# Binder swaps against an NlpC/P60 family protein

The target is an NlpC/P60 family protein from Erythrobacteraceae.

Target sequence: MNADAAAFAKAAEDFIGTPFVLHGRSREHGVDCVGLVAGALEHIGRRPSAPHSYRLRNASIAGHLALAADNGFETVADHPAAPPCRGDLLLVRPGPAQAHLMIALSARHFVHAHAGLRRVALHSGKIAWPILHHWRLCAPNSGN

Starting binder: MSEKERRALIEEQIGLYYELLVYLEEIKKEIIKSGENEEENLIAWRYRKANTKASIKFFKEDLQ

Here is the predicted structure of the unmutated complex.
Amino acid sequence: MNADAAAFAKAAEDFIGTPFVLHGRSREHGVDCVGLVAGALEHIGRRPSAPHSYRLRNASIAGHLALAADNGFETVADHPAAPPCRGDLLLVRPGPAQAHLMIALSARHFVHAHAGLRRVALHSGKIAWPILHHWRLCAPNSGN
Amino acid sequence: MSEKERRALIEEQIGLYYELLVYLEEIKKEIIKSGENEEENLIAWRYRKANTKASIKFFKEDLQ
């Protein structure tokens, strides 16, 4: 695990309690799942590339894939068998037509923007949902 | 965060999840009353409710 992955996880953890706002990109006004990831990357000194105009439809994952691909995340080769490490980004399917991003604090604790709770929230426990993708943040000079 | 801070957060979030369960029952009533995309919306509602209950269970286990 590189220092950036640990810092990314810490930054994401510090967003807990931030209001949920669809398409939100600021800690003051709120974030969605993309805004949480982008905001945490900005906090650690990166310049995240996020779609300027996008819709996170229940069935569409294109925005999530682009966010990971464009911002220094690489696929974890042992997915789905590999346990999450601190700083990992997971795309999960909590229901049919739903896709959701989670940031690992450990193998059993995660941070995510929770629409139902209207805030960025902690998740405890092993991920019980299908994991569609599992990514790991790489060192900054290797991502661009 | 510290273990003490995490436990306090978990206890707060358990309360929020119980409030969400109550709200989800009102959402179900509105889905049935509206009739719009009723089957699809009830399926989504069932998953939201099940996921909320599972979260409460995992949070309580984490506190043990």
């Amino acid at each position: 695990m590189n220092a950036d992955a640990a810092a990314f996880a810490k930054a994401a953890e510090d967003f807990i309690g931030t209001p949920f706002v669809l398409h939100g990109r600021s800690r003051e006004h709120g974030v969605d799942c993309v805004g949480l990831v982008a905001g945490a990357l900005e906090h650690i000194g990166r310049r995240p590339s996020a779609p300027h105009s996008y819709r996170l439809r229940n069935a569409s994952i294109a925005g999530h894939l682009a966010l990971a691909a464009d911002n220094g995340f690489e696929t974890v080769a042992d997915h789905p068998a590999a346990p999450p490490c601190r700083g990992d980004l997971l795309l999960v399917r909590p229901g049919p037509a739903q896709a959701h991003l989670m940031i690992a604090l450990s193998a059993r604790h995660f941070v995510h923007a929770h629409a139902g709770l209207r805030r960025v929230a902690l998740h405890s426990g092993k991920i019980a949902w299908p994991i569609l993708h599992h990514w790991r943040l790489c060192a900054p000079n290797s991502g661009n | 965060m510290s273990e003490k801070e995490r436990r306090a957060l978990i206890e707060e979030q358990i309360g929020l999840y119980y409030e969400l369960l109550v709200y989800l029952e009102e959402i179900k009533k509105e889905i049935i009353k509206s009739g719009e995309n009723e089957e699809e919306n009830l399926i989504a509602w069932r998953y939201r409710k099940a996921n909320t209950k599972a979260s409460i269970k995992f949070f309580k286990e984490d506190l043990q």

All structures and binding effects here are computed rather than measured, so they may be mistaken.

## The first helix and target residues 114 to 118

Q: In your view, is swapping binder Leu20 to Tyr a gain or a loss for binding?

A: A large predicted loss. Leucine, on the first helix, rests against target Gly116, while tyrosine also reaches His114 and Leu117. Some contacts form elsewhere, but binder Met1 and Arg6 let go of target Glu13 and His109. The bulky ring may disturb how the helix sits.

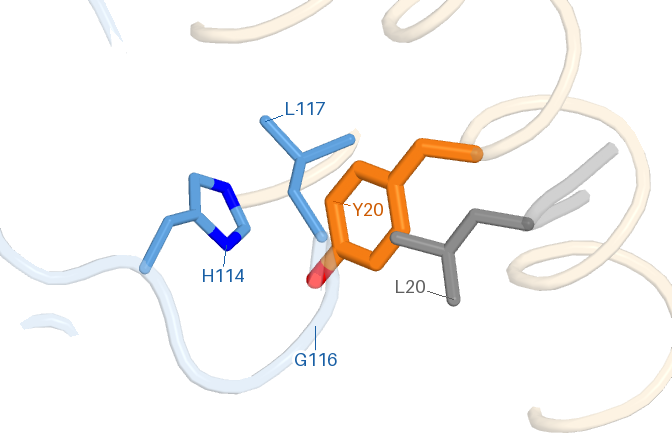
Leu20 to Tyr, with the old side chain gray, the new one orange, and target His114, Gly116 and Leu117 blue. Dashes in these pictures mark polar contacts in a single prediction; some don't hold up in repeat predictions, and the text doesn't count them.

Q: With Tyr23 to Glu, does the binder become less sticky?

A: No, it is predicted to be stickier, and this variant becomes the baseline, the design that new swaps build on. Tyrosine has no steady partner, whereas glutamate forms a salt bridge with target Arg118. Pairing opposite charges probably explains the gain.

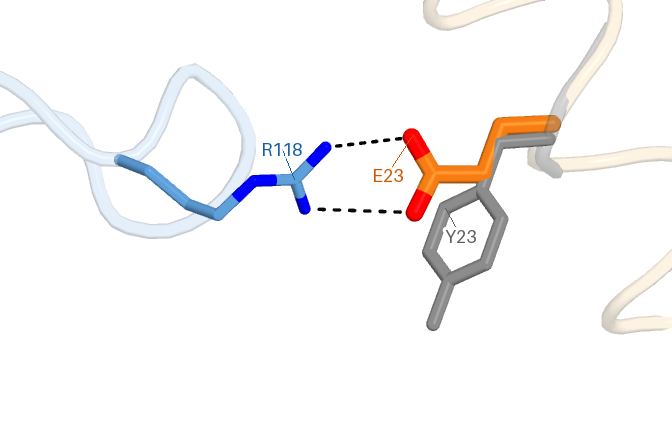
Tyr23 to Glu beside target Arg118.

Q: Should the binder with Leu20 to Met bind worse than the baseline?

A: Yes, it is expected to. Leucine now touches target Gly116 and Leu117, and methionine adds His114. Binder Tyr17 gains a hydrogen bond to that histidine, but binder Gln13 loses touch with target Ala121. As with tyrosine, extra reach seems a poor trade for leucine's compact fit.

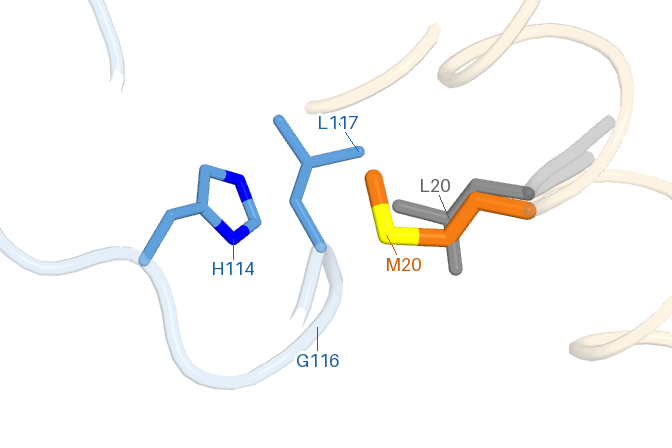
Leu20 to Met beside target His114, Gly116 and Leu117.

## Packing along both helices

Q: Does the binder bind better with Tyr47 to Ile?

A: No, far worse in the prediction. The tyrosine, on the second helix, lies against target Gly95 and Pro96, and with isoleucine no reliable binding arrangement emerges. Flat aromatic rings stack well on proline and exposed backbone, which a short, branched side chain probably cannot imitate.

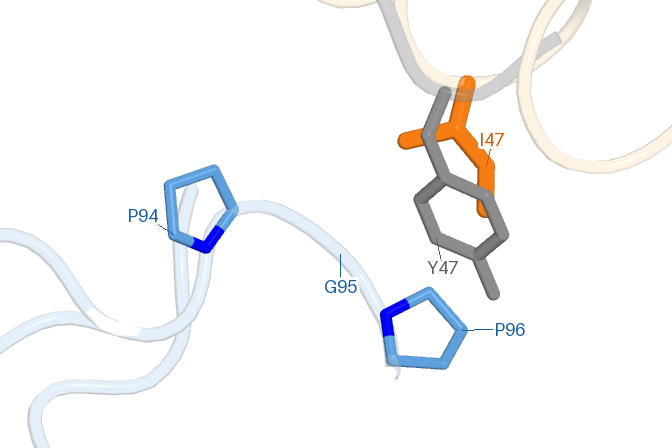
Tyr47 to Ile beside target Pro94, Gly95 and Pro96.

Q: Do the binder swaps Leu9 to Ile and Ala54 to Leu together damage binding?

A: They don't; predicted binding improves, and both join the baseline. Isoleucine keeps leucine's hydrophobic contacts with target Ile16 and Leu122. On the second helix, Leu54 just grazes target Ala128, where alanine had no steady contact. Binder Tyr17 also gains a hydrogen bond to target His114. The fit may be snugger, but neither swap can take the credit alone.

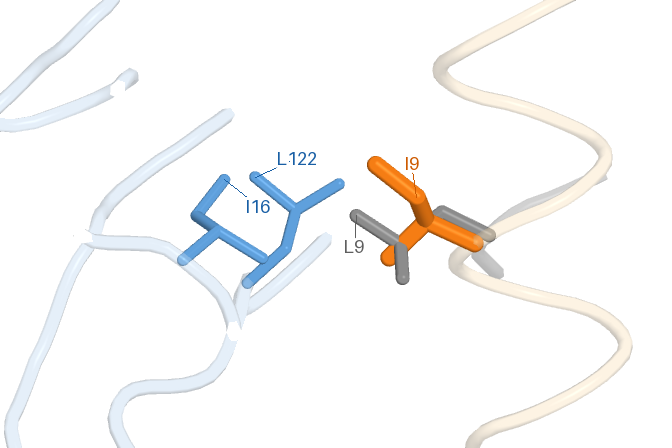
Leu9 to Ile beside target Ile16 and Leu122.

Q: Would you call binder Leu20 to Tyr with Tyr47 to Phe a gain or a loss?

A: A large loss, as modelled. Phe47 keeps the ring against target Gly95 and Pro96. Tyr20 again reaches target His114, and again binder Met1 and Arg6 lose contacts with target Glu13 and His109. The resemblance to Tyr20 alone casts suspicion on that swap, leaving the effect of Phe47 unknown.

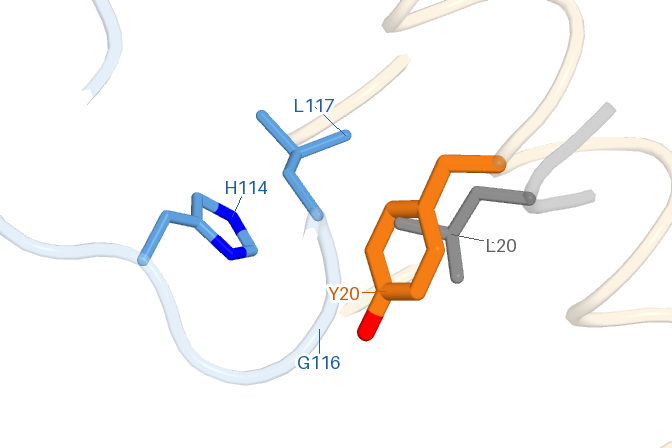
Leu20 to Tyr beside target His114, Gly116 and Leu117.

## Around target Leu122 and Trp129

Q: Does Gln13 to Arg make the binder less sticky?

A: Yes, much less, by prediction. This first-helix glutamine nestles against target Ala121 and Leu122 and hydrogen-bonds to the latter's backbone. The arginine variant cannot be placed with confidence. A longer, charged side chain probably cannot meet that strand as the neutral amide does.

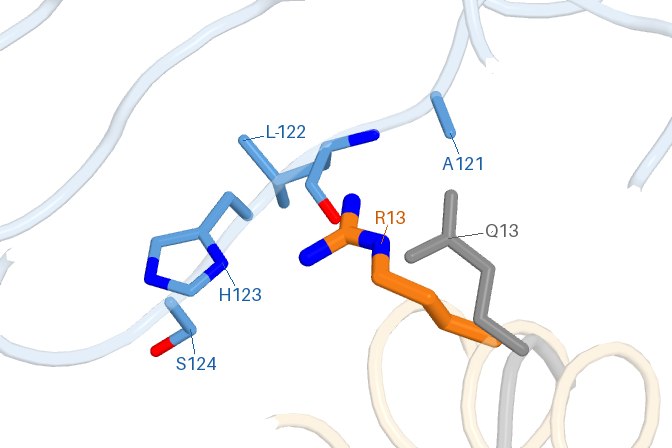
Gln13 to Arg, laid onto the earlier design's pose, beside target Ala121, Leu122, His123 and Ser124.

Q: Would you expect the binder with Asn51 to Leu to bind worse than the baseline?

A: Yes, it is computed to be far worse. From the second helix, asparagine hydrogen-bonds to the target's Pro94 backbone and to Trp129, and also leans on that tryptophan. Leucine touches target Ala128 and Trp129, but its side chain cannot form hydrogen bonds. Greasy contact is apparently no substitute.

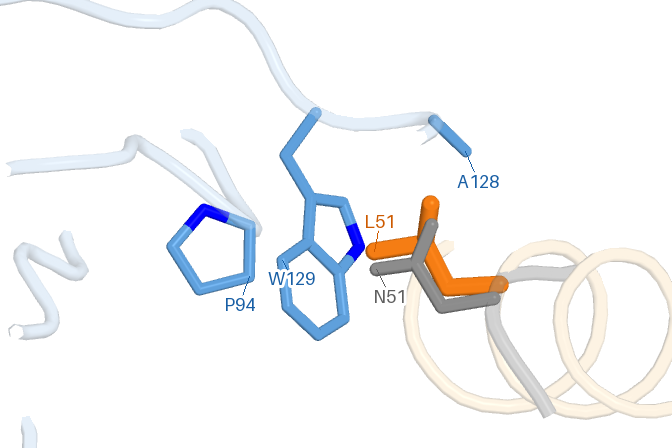
Asn51 to Leu beside target Pro94, Ala128 and Trp129.

Q: Does the binder do better with Asn51 to Ser?

A: No, predicted binding is far worse. Serine keeps the hydrogen bond and packing with target Trp129 but loses the bond to Pro94. Being polar seems insufficient, perhaps because serine is too short to span both partners.

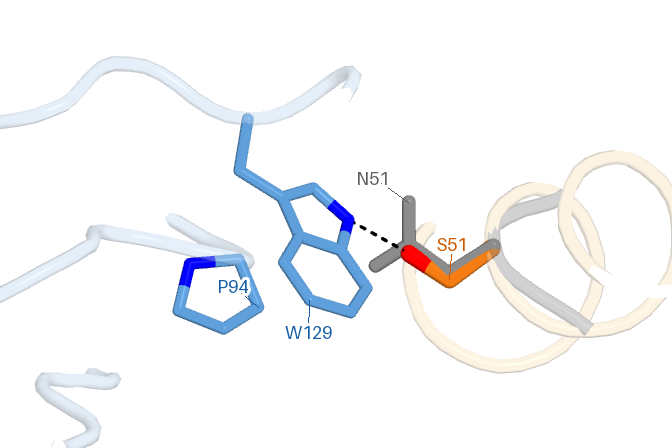
Asn51 to Ser beside target Pro94 and Trp129.

## The binder's ends and charged contacts

Q: Is binding damaged by binder Arg6 to Gln together with Glu40 to Tyr?

A: It is; modelled binding suffers. Arg6, early in the first helix, hydrogen-bonds to target His109 and lies against it and Leu122, while glutamine only brushes these and target Glu13. On the second helix, Glu40 has a salt bridge to target Arg57, and tyrosine finds no steady partner. Either loss could be responsible.

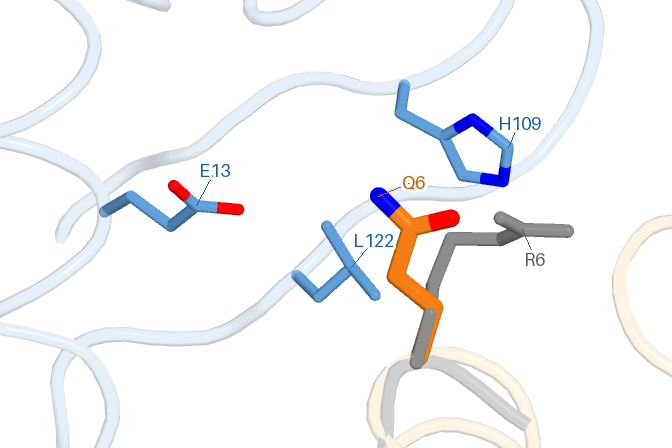
Arg6 to Gln beside target Glu13, His109 and Leu122.

Q: Is binder Phe59 to Gly a gain or a loss?

A: A predicted gain, and it enters the baseline. Phenylalanine, late in the second helix, presses on target His123 and Ser124, whereas glycine scarcely reaches Ser124. Binder Phe58 now settles against target Ser124 and binder Asp62 against target His109, although binder Tyr17 and Leu20 give up contacts. Removing the ring may let its neighbours sit closer, outweighing glycine's usual cost to a helix.

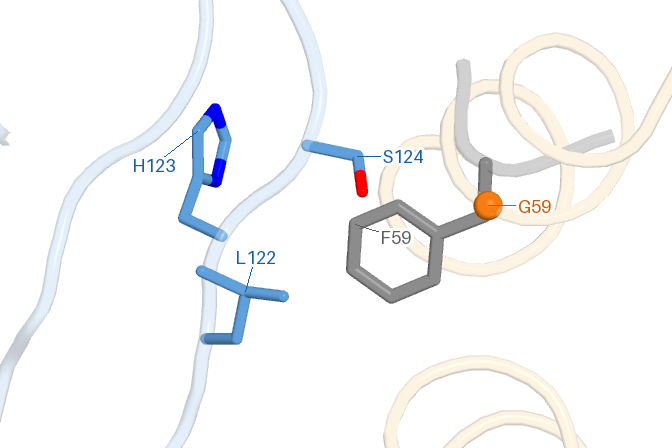
Phe59 to Gly beside target Leu122, His123 and Ser124.

Q: With Met1 to His and Phe58 to Tyr, is the binder less sticky?

A: Yes, it is predicted to be far less sticky. Met1 touches target Glu13 and hydrogen-bonds to it through its own backbone, while Phe58 covers target Ser124, Gly125 and Ala128. The variant has no dependable pose. An added hydroxyl might crowd that stretch of the target, but the two swaps cannot be separated.

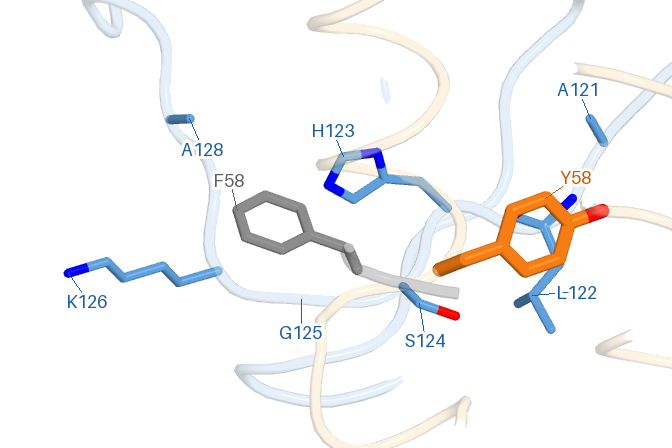
Phe58 to Tyr, laid onto the earlier design's pose, with target residues including Ser124, Gly125 and Ala128.

Q: Should the binder with Glu12 to Phe bind worse than the baseline?

A: No, about the same is expected, and glutamate stays. Its salt bridge from the first helix to target Arg119 gives way to a ring resting on the same residue. Arginine can partner both acids and aromatic rings, so one interaction may offset the other.

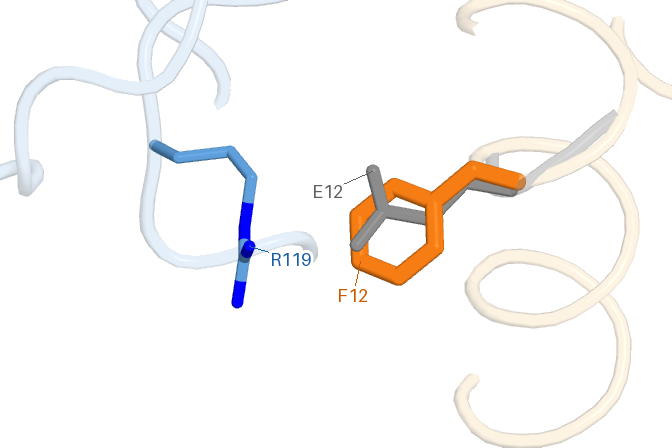
Glu12 to Phe beside target Arg119.

## Polar positions on the two helices

Q: Does the binder bind better with Asn51 to Phe and Gly59 to Gln?

A: No, far worse as computed. Neither new side chain finds a steady partner, and the hydrogen bonds to target Pro94 and Trp129 vanish. The binder shifts, also losing bonds to target Glu13 and His109. Losing Asn51 is a plausible cause, given its other variants, though Gln59 may contribute.

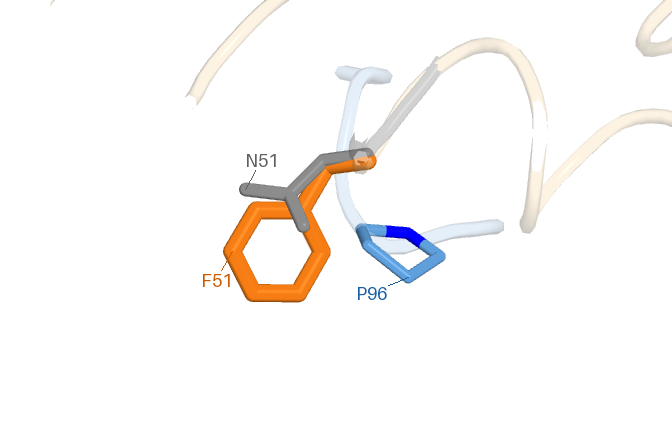
Asn51 to Phe, with the old binder laid onto the new pose, beside target Pro96.

Q: Does binder Lys60 to Arg damage binding?

A: It doesn't; predicted binding is about level, and lysine stays. Neither side chain holds a contact with the target from this second-helix position, and both are positive, so the interface probably changes little.

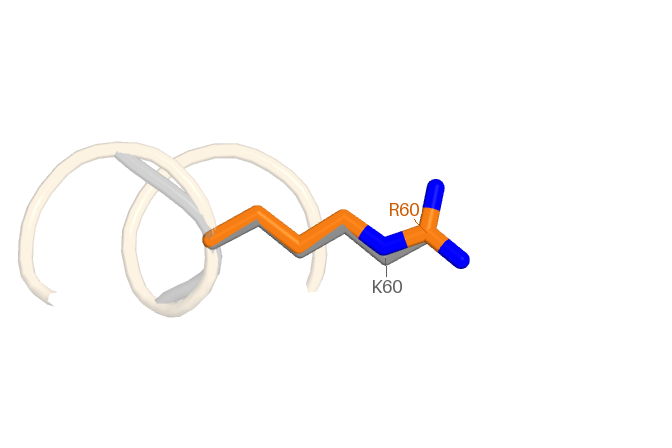
Lys60 to Arg, with no target residue close enough to be drawn.

Q: Would you judge binder Gln13 to Tyr a gain or a loss?

A: A large computed loss. Glutamine's fit against target Ala121 and Leu122 gives way to an uncertain placement. As with arginine, a larger side chain probably cannot reproduce the amide's bond to the target backbone.

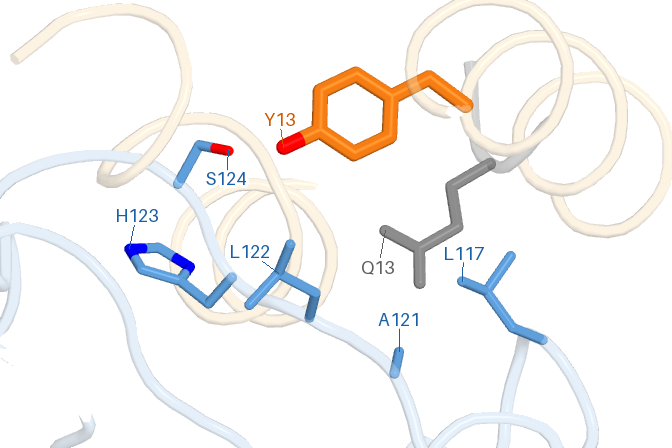
Gln13 to Tyr, laid onto the earlier design's pose, with target residues including Leu117, Ala121 and Leu122.

Q: On the present baseline, does Asn51 to Ser leave the binder less sticky?

A: Yes, far less in the prediction. Asparagine still links target Pro94 and Trp129, and this time the serine variant yields no trustworthy pose. That again suggests both bonds matter, though the contacts do not explain why the pose is now uncertain.

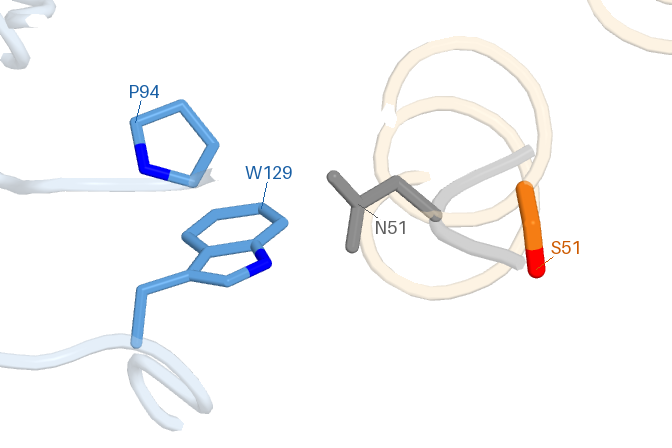
Asn51 to Ser, laid onto the earlier design's pose, beside target Pro94 and Trp129.

## The whole interface

The best design carries Leu9 to Ile, Tyr23 to Glu, Ala54 to Leu and Phe59 to Gly. It is predicted to bind far better than the start, with a confidently modelled interface.

Final binder: MSEKERRAIIEEQIGLYYELLVELEEIKKEIIKSGENEEENLIAWRYRKANTKLSIKFGKEDLQ

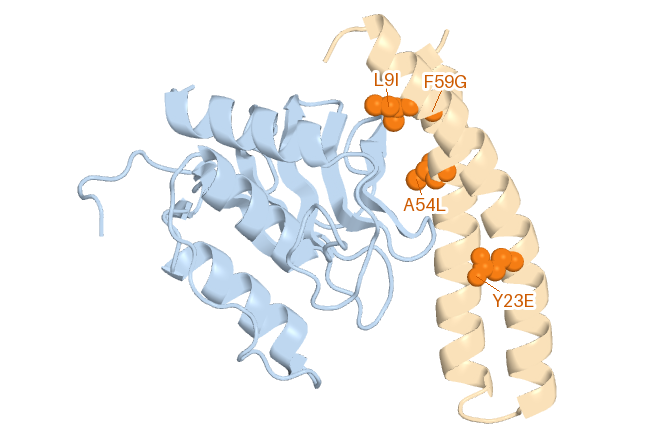
The final complex, with the target pale blue, the binder pale orange, and side chains that differ from the start as orange spheres.

The predictions favor two amides on the binder: Gln13 against the backbone of target Leu122, and Asn51 between target Pro94 and Trp129. They also favor an aromatic ring at binder position 47 over target Gly95 and Pro96, a compact leucine at 20 beside target Gly116, and an acid at 23 facing target Arg118. Glycine does better than phenylalanine at binder position 59, while 12 accepts glutamate or phenylalanine and 60 accepts lysine or arginine.

Binder Ile9 and Ile10 supply hydrophobic contact around target Leu122. The case for binder Ile9 and Leu54, and for keeping Met1, Arg6, Glu40 and Phe58, rests on paired swaps. On the binder, the predictions discourage longer side chains at 13 or 20, isoleucine at 47, and giving up either hydrogen bond at 51, even when new contacts appear in exchange.